The target is an ankyrin repeat protein from an unclassified Wolbachia.

Target sequence: MSLTLKQWKEILDTINSNGGDILEAIKEELKKQDQDTYQEWERKDFDINHPFDVQLTMYNKKLALLHIAAYNGHLDIVKYLVDDKKADVNQEDS

Starting binder sequence: DDEDDDDESYAVKLAAKLVVFIVRGGGNGFDVFNDPEFISLYRILKRLVERLRKENPAFADDPLFRFAERVVSKLDYAFFLIALRLD

Co-folded model of the target and the binder:
């Protein structure tokens, strides 16, 4: 049901090297990698602040795209999410 | 529900917020290293990371905690370089 940090890294690395519409590329790659997670996000109208359940070795964490991109060092995606998609930097709902 | 409020999650979110400051400030001529909010958040994260490392030795191998540590380390070095330039 949920992706690992490594799987998320692979998704973001793929779309970062391809360019183009970043959000749509994330949607397409997520759909290929994990249709269940994609469908849940779609059901929430692709909320840019959606807290994905991310698997780690010993536990899970709920992380939005902003946090995942920052963790992976994709600074262009971080800027895109904040400036273009108005991702919530303050994280008050979690 | 409670997993979103733990100290590690807060550290990750705070580290990500500092990264946002960097990517938005550095490209626009804004000097984030003189921004009191940025400095305050950096100090908060630094203290939190130091405490979490001491209290949770296993965090040394935790990839999310290591991300938060990496952000602190890079900022420590950036502030050190700024101090050298001013002296």
């Amino acid at each position: 049901m949920s992706l690992t940090l490594k799987q998320w890294k692979e998704i973001l690395d793929t779309i970062n090297s391809n360019g183009g519409d970043i959000l749509e590329a994330i949607k397409e790659e997520l759909k290929k990698q994990d249709q269940d997670t994609y469908q849940e996000w779609e059901r929430k109208d692709f909320d840019i602040n959606h807290p994905f359940d991310v698997q780690l070795t010993m536990y899970n964490k709920k992380l939005a795209l902003l946090h995942i991109a920052a963790y992976n060092g994709h600074l262009d995606i971080v800027k895109y999410l904040v400036d273009d998609k108005k991702a919530d930097v303050n994280q008050e709902d979690s | 529900d409670d997993e979103d409020d733990d100290d590690e999650s807060y550290a990750v979110k705070l580290a990500a917020k500092l990264v946002v400051f960097i990517v938005r400030g550095g490209g626009n001529g804004f000097d984030v290293f003189n921004d009191p909010e940025f400095i305050s958040l950096y100090r908060i994260l630094k203290r939190l990371v130091e405490r979490l490392r001491k209290e949770n030795p296993a965090f040394a191998d935790d990839p999310l905690f290591r991300f938060a540590e990496r952000v602190v380390s890079k900022l420590d070095y950036a502030f050190f370089l700024i101090a050298l330039r001013l002296d």

All structures and binding changes here come from a computer model assessing predicted interfaces, and none is measured.

Q: In the first round, what happens with lysine in place of the binder's Glu8, phenylalanine in place of Leu64 and methionine in place of Phe67?

A: Predicted binding is far weaker, and the starting design remains the running best. Glu8, in helix 1, forms a salt bridge with target Lys61, which a lysine might repel. In helix 5, Leu64 nestles among target Leu5, Leu56, Lys61, Leu63 and Tyr71, while Phe67 rests on target Ala70 and Tyr71. The variant cannot be placed reliably, so its new contacts are unknown.

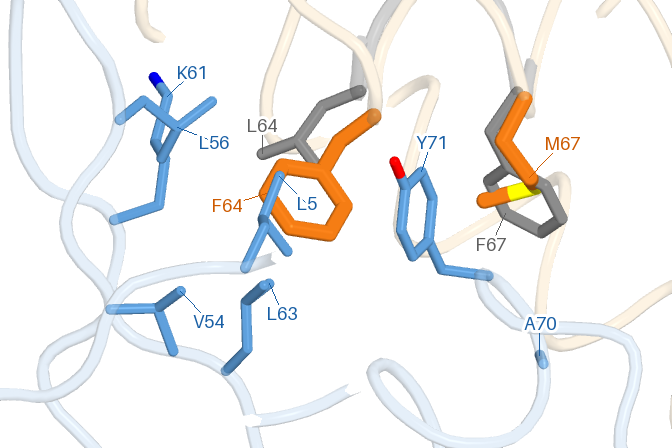
Phe64 and Met67, overlaid on the earlier pose near target Leu56, Ala70 and Tyr71, with old side chains gray, new ones orange and target residues blue. Dashes in these pictures mark polar contacts in a single prediction; the discussion ignores those that don't recur across predictions.

Q: What about valine in place of the binder's Ala16, proline in place of Gly29 and glutamine in place of Arg70?

A: These mutations are predicted to stabilize the complex, and this becomes the running best. Val16, in helix 1, keeps alanine's contact with target His67 and may cover the ring more fully. Pro29 and Gln70 make no lasting target contact. Elsewhere, binder Lys13 gains a salt bridge to target Glu92 and binder Val23 a backbone hydrogen bond to target Lys79, while binder Asp6 and Glu8 lose interactions. No single mutation can take the credit.

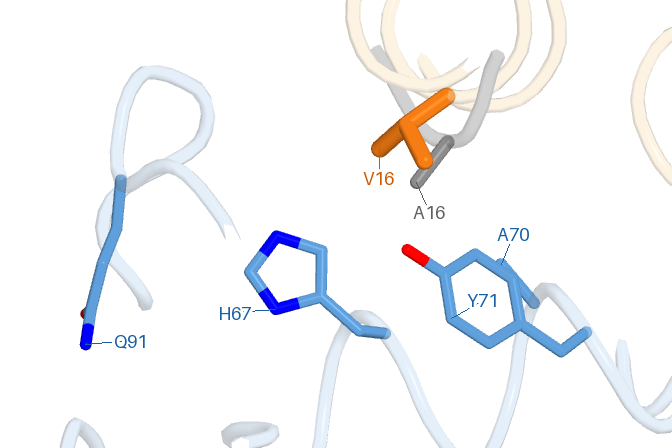
Valine in place of Ala16, with target His67, Ala70, Tyr71 and Gln91.

Q: How does the binder fare with methionine in place of Glu8, serine in place of Asp62 and tyrosine in place of Leu64?

A: It is predicted to bind much worse, with no dependable pose, and the mutations are dropped. In the running best, Glu8 only grazes target Tyr59, but Asp62, in a loop, hydrogen-bonds to it. Serine may be too short to keep that bond, and tyrosine may fit poorly where Leu64 meets target Leu56, Lys61 and Tyr71.

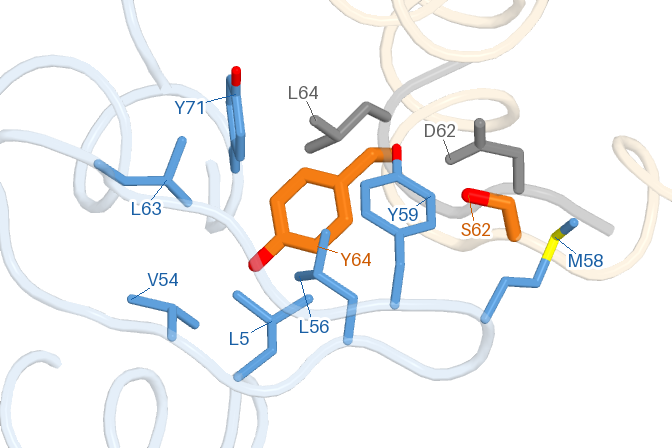
Tyr64 and Ser62, with target Leu56, Tyr59 and Tyr71.

Q: What follows from arginine in place of the binder's Lys13, tryptophan in place of Arg24 and isoleucine in place of Asp61?

A: The set is predicted to be highly damaging and is discarded. Lys13 pairs with target Glu92, the loop residue Arg24 leans on target Val82, and Asp61 brushes target Met58. Arginine preserves the charge at position 13, whereas the other mutations trade charged side chains for hydrophobic ones. Without a credible pose, the cause stays open.

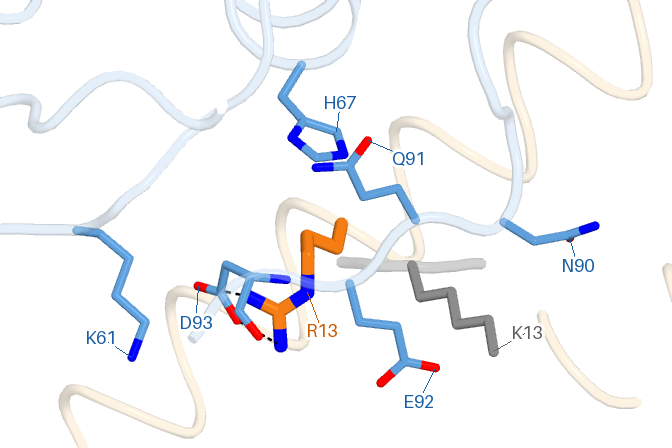
Arginine in place of Lys13, with target His67, Gln91 and Glu92.

Q: Suppose the binder has leucine in place of Lys17, lysine in place of Arg24 and methionine in place of Leu64?

A: Predicted binding is much weaker, the placement is uncertain, and the running best stands. Lys17, in helix 1, lies lightly against target Val89 and Asn90, and leucine would remove its polar tip. Methionine is hydrophobic but unbranched and flexible, so it may not reproduce the fit of Leu64 against target Leu56 and Tyr71.

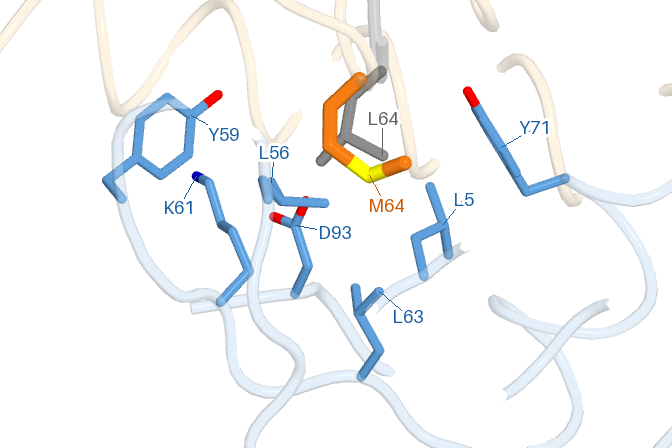
Methionine in place of Leu64, with target Leu56, Lys61 and Tyr71.

Q: What is the effect of asparagine in place of the binder's Lys13 and glutamate in place of Pro63?

A: The pair is predicted to be advantageous and is carried forward. Pro63, early in helix 5, simply sits against target Leu56. Glu63 keeps that contact and also hydrogen-bonds to target Thr57, including its backbone, which proline's side chain cannot do. Asn13 gives up the salt bridge to target Glu92 and only skims target His67, Gln91 and Asp93. Glu63 is thus the likelier source of the gain, though it is not tested alone.

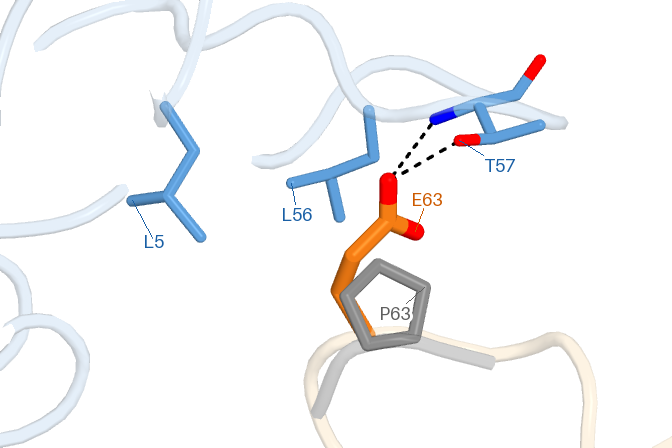
Glutamate in place of Pro63, with target Leu5, Leu56 and Thr57.

Q: And glutamine in place of the binder's Asn13, serine in place of Leu64 and tyrosine in place of Phe67?

A: This variant is predicted to bind far worse and is set aside. Gln13 hydrogen-bonds to the backbone of target Asn90, and Tyr67 keeps phenylalanine's partners. Ser64 hydrogen-bonds to target Lys61 and Tyr71 but no longer reaches target Leu56, while binder Val16 loses target His67. The new polar bonds apparently do not repay the lost hydrophobic packing.

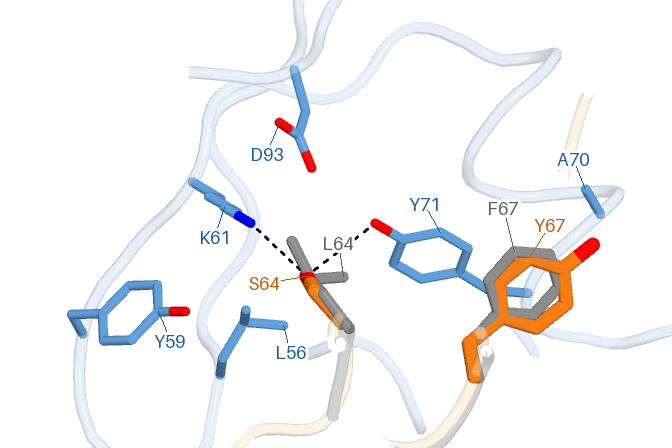
Ser64 and Tyr67, with target Leu56, Lys61, Ala70 and Tyr71.

Q: What comes of leucine in place of the binder's Ala11, threonine in place of Val16 and alanine in place of Val20, all in helix 1?

A: Predicted binding is stronger, making this the running best. Val16 touches only target His67, whereas Thr16 also reaches target Leu66 and Ala70. Ala20 keeps target Val89 but releases Val82, and Leu11 has no steady partner. Binder Val12 gains target Leu63 and binder Asp6 regains its salt bridge to target Lys61, although binder Arg24 loses target Val82 and Asp83. The smaller residue at position 20 may let the helix settle differently, but the contributions cannot be separated.

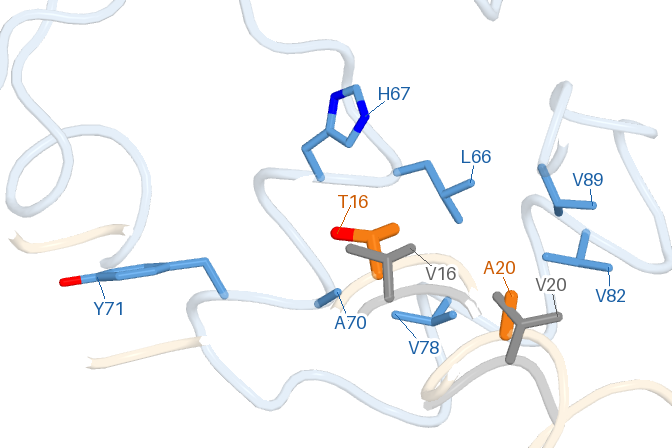
Thr16 and Ala20, with target Leu66, His67, Ala70 and Val89.

Q: How does this round go, with aspartate in place of the binder's Asn28, methionine in place of Phe67 and threonine in place of Val71?

A: The combination is predicted to destabilize the complex severely, leaving no trustworthy pose, and is not kept. Of the original residues, only Phe67 holds the target steadily. Methionine may be a poor substitute for its flat ring against target Ala70 and Tyr71.

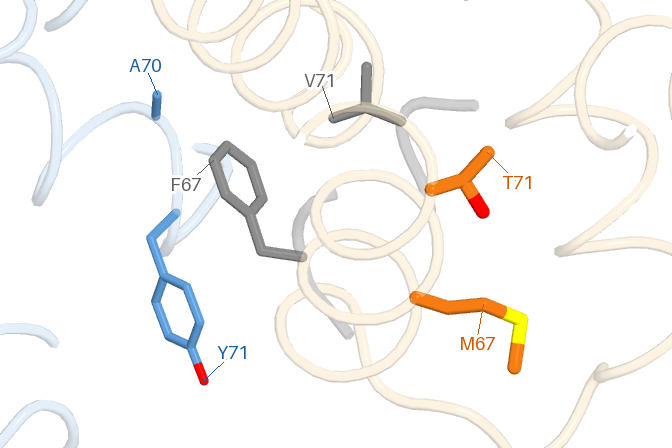
Met67 and Thr71, overlaid on the earlier pose beside target Ala70 and Tyr71.

Q: What about methionine in place of the binder's Asp5, tyrosine in place of Val19 and methionine in place of Phe67?

A: Predicted binding is far weaker, so nothing is adopted. Asp5, in a loop, has no regular partner, but Val19, in helix 1, fits against target Ala70 and Val78. Tyrosine may be too large there, and the ring of Phe67 is lost as well. The model finds no convincing arrangement.

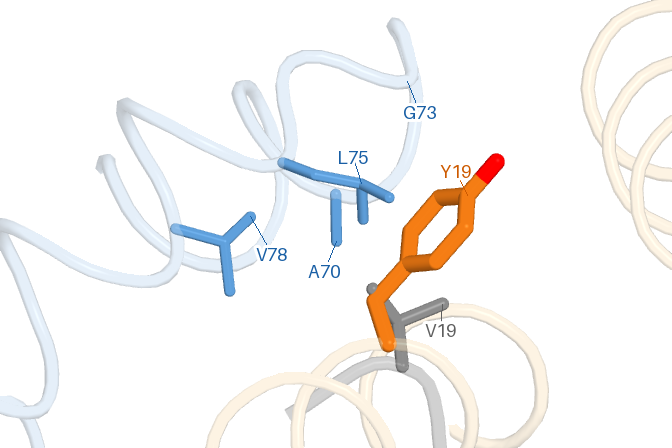
Tyrosine in place of Val19, with target Ala70, Leu75 and Val78.

Q: What if the binder has tyrosine in place of Val19 and alanine in place of Val49?

A: It is predicted to bind much worse, without a reliable pose, and the running best is unchanged. With Phe67 intact, suspicion falls on tyrosine crowding target Ala70 and Val78. Val49, in helix 3, makes no steady target contact, but shrinking it could loosen the binder's own fold.

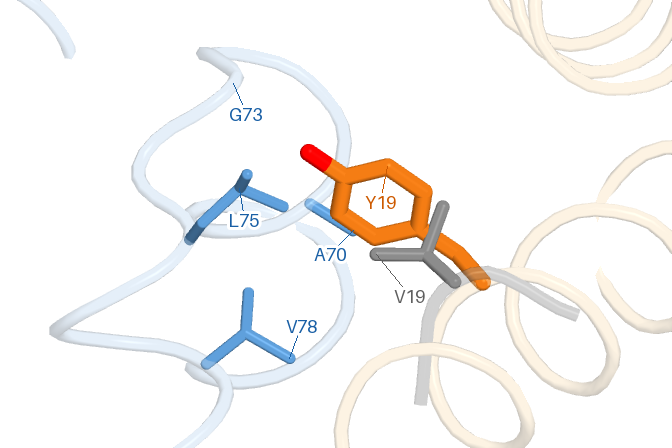
Tyr19, with target Ala70, Gly73, Leu75 and Val78.

Q: Where does the binder stand with tyrosine in place of Val19, methionine in place of Phe67 and threonine in place of Val71?

A: These mutations are predicted to be very damaging and are left behind. Val19 and Phe67 both rest on target Ala70, from different helices, so replacing both probably disrupts one shared patch. The pose is too uncertain to confirm this.

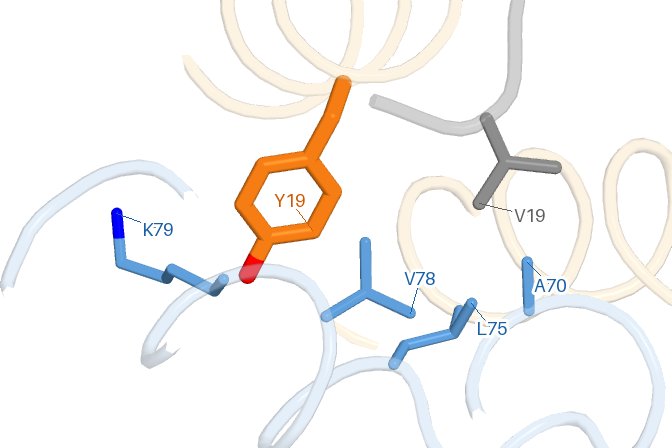
Tyr19, overlaid on the earlier pose near target Ala70, Leu75, Val78 and Lys79.

Q: What results from methionine in place of the binder's Phe67, threonine in place of Val71 and asparagine in place of Lys74, all in helix 5?

A: Predicted binding is again far weaker, and the running best holds. The variant has no well-defined placement. Neither Val71 nor Lys74 engages the target consistently, which points to the lost ring, although threonine and asparagine could also unsettle the helix.

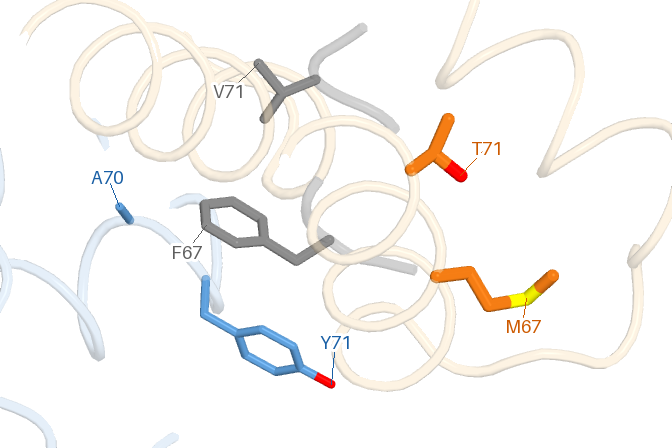
Met67 and Thr71, superposed on the earlier pose with target Ala70 and Tyr71.

Q: How about methionine in place of the binder's Phe67 and glutamine in place of Asp87?

A: The pair is predicted to destabilize the complex greatly and is dropped. Met67 still touches target Tyr71 but loses Ala70, and the binder shifts position. Residue 87, at the end of the chain, has no lasting target contact in either form. This is the clearest suggestion that the phenylalanine helps seat the binder.

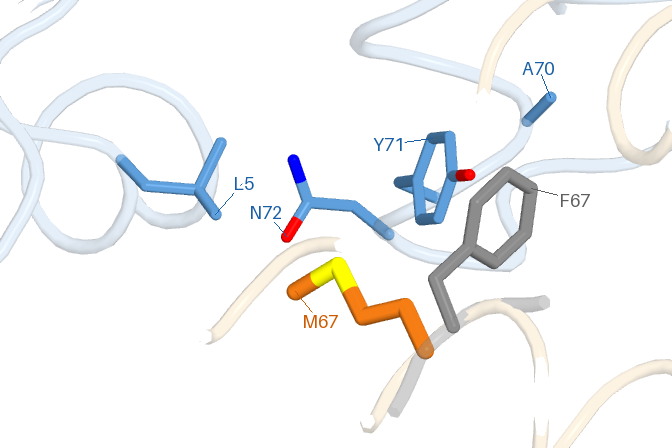
Methionine in place of Phe67, with target Leu5, Ala70, Tyr71 and Asn72.

Q: What happens with tyrosine in place of the binder's Val19, threonine in place of Val71 and asparagine in place of Lys74?

A: The variant is predicted to bind worse and is not retained. Tyr19 lies against target Leu75 instead of Ala70 and Val78, as though too bulky for valine's niche. Thr71 and Asn74 form no steady target contacts. The loss is milder than when Met67 accompanies Tyr19 and Thr71, consistent with Phe67 acting as an anchor.

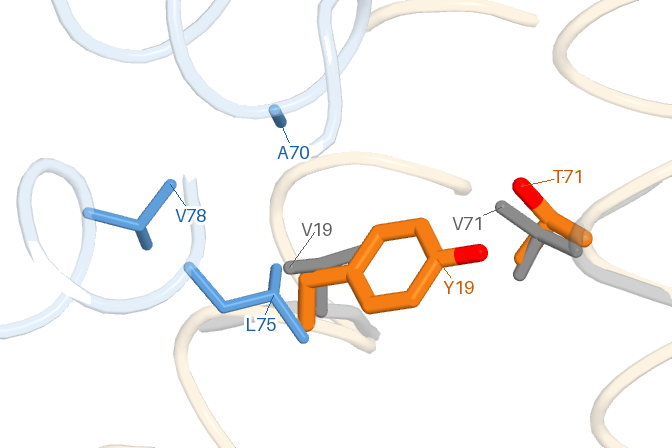
Tyr19 and Thr71, with target Ala70, Leu75 and Val78.

Q: What is the effect of aspartate in place of the binder's Asn28 and asparagine in place of Lys74?

A: The pair is predicted to be tolerated, with binding about the same, and the running best stays. Neither position contacts the target consistently before or after. This suggests that their companion mutations drive the earlier losses.

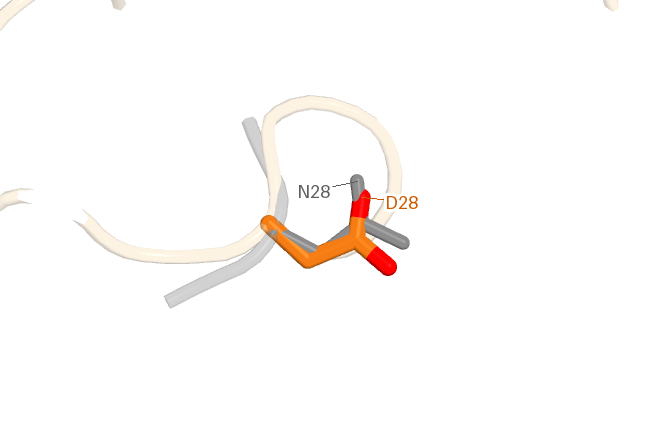
Aspartate in place of Asn28, with no target residue close enough to be drawn.

The overall best design comes from round eight and is predicted to bind far better than the start, with a confidently modelled interface. It carries Leu11, Asn13, Thr16, Ala20, Pro29, Glu63 and Gln70.

Final binder sequence: DDEDDDDESYLVNLATKLVAFIVRGGGNPFDVFNDPEFISLYRILKRLVERLRKENPAFADDELFRFAEQVVSKLDYAFFLIALRLD

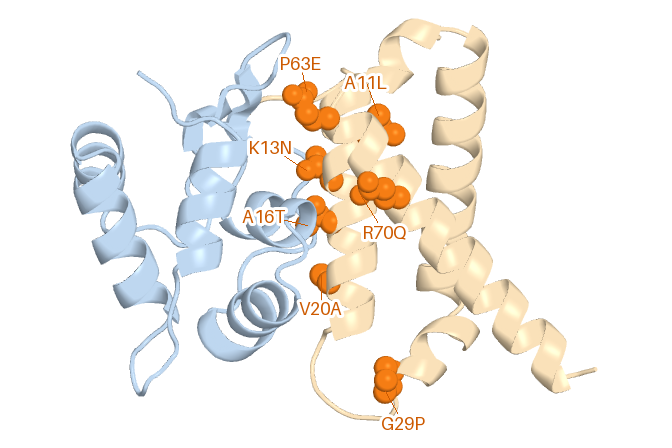
The whole final complex, with the target pale blue, the binder pale orange and side chains that differ from the start as orange spheres.

The predictions favor a binder that lays compact side chains from helix 1 along the target's helices: Thr16 on target Leu66, His67 and Ala70, Val19 on target Ala70 and Val78, Ala20 on target Val89, and Val23 on target Leu75, Val78 and Lys79. From helix 5, they favor leucine at 64 against target Leu56 and Lys61, and phenylalanine at 67 across target Ala70 and Tyr71.

Around this core, the favored design uses acidic binder residues to meet the target's polar groups: Glu63 with target Thr57, Asp62 with target Tyr59 and Asp6 with target Lys61. Binder Asn13 and Lys17 add hydrogen bonds to target His67 and Asn90, respectively.

Since mutations always come in groups, each preference is an inference. The predictions argue against a bulky ring at binder position 19, against replacing Leu64 or Phe67, and against trading hydrophobic fit for extra hydrogen bonds.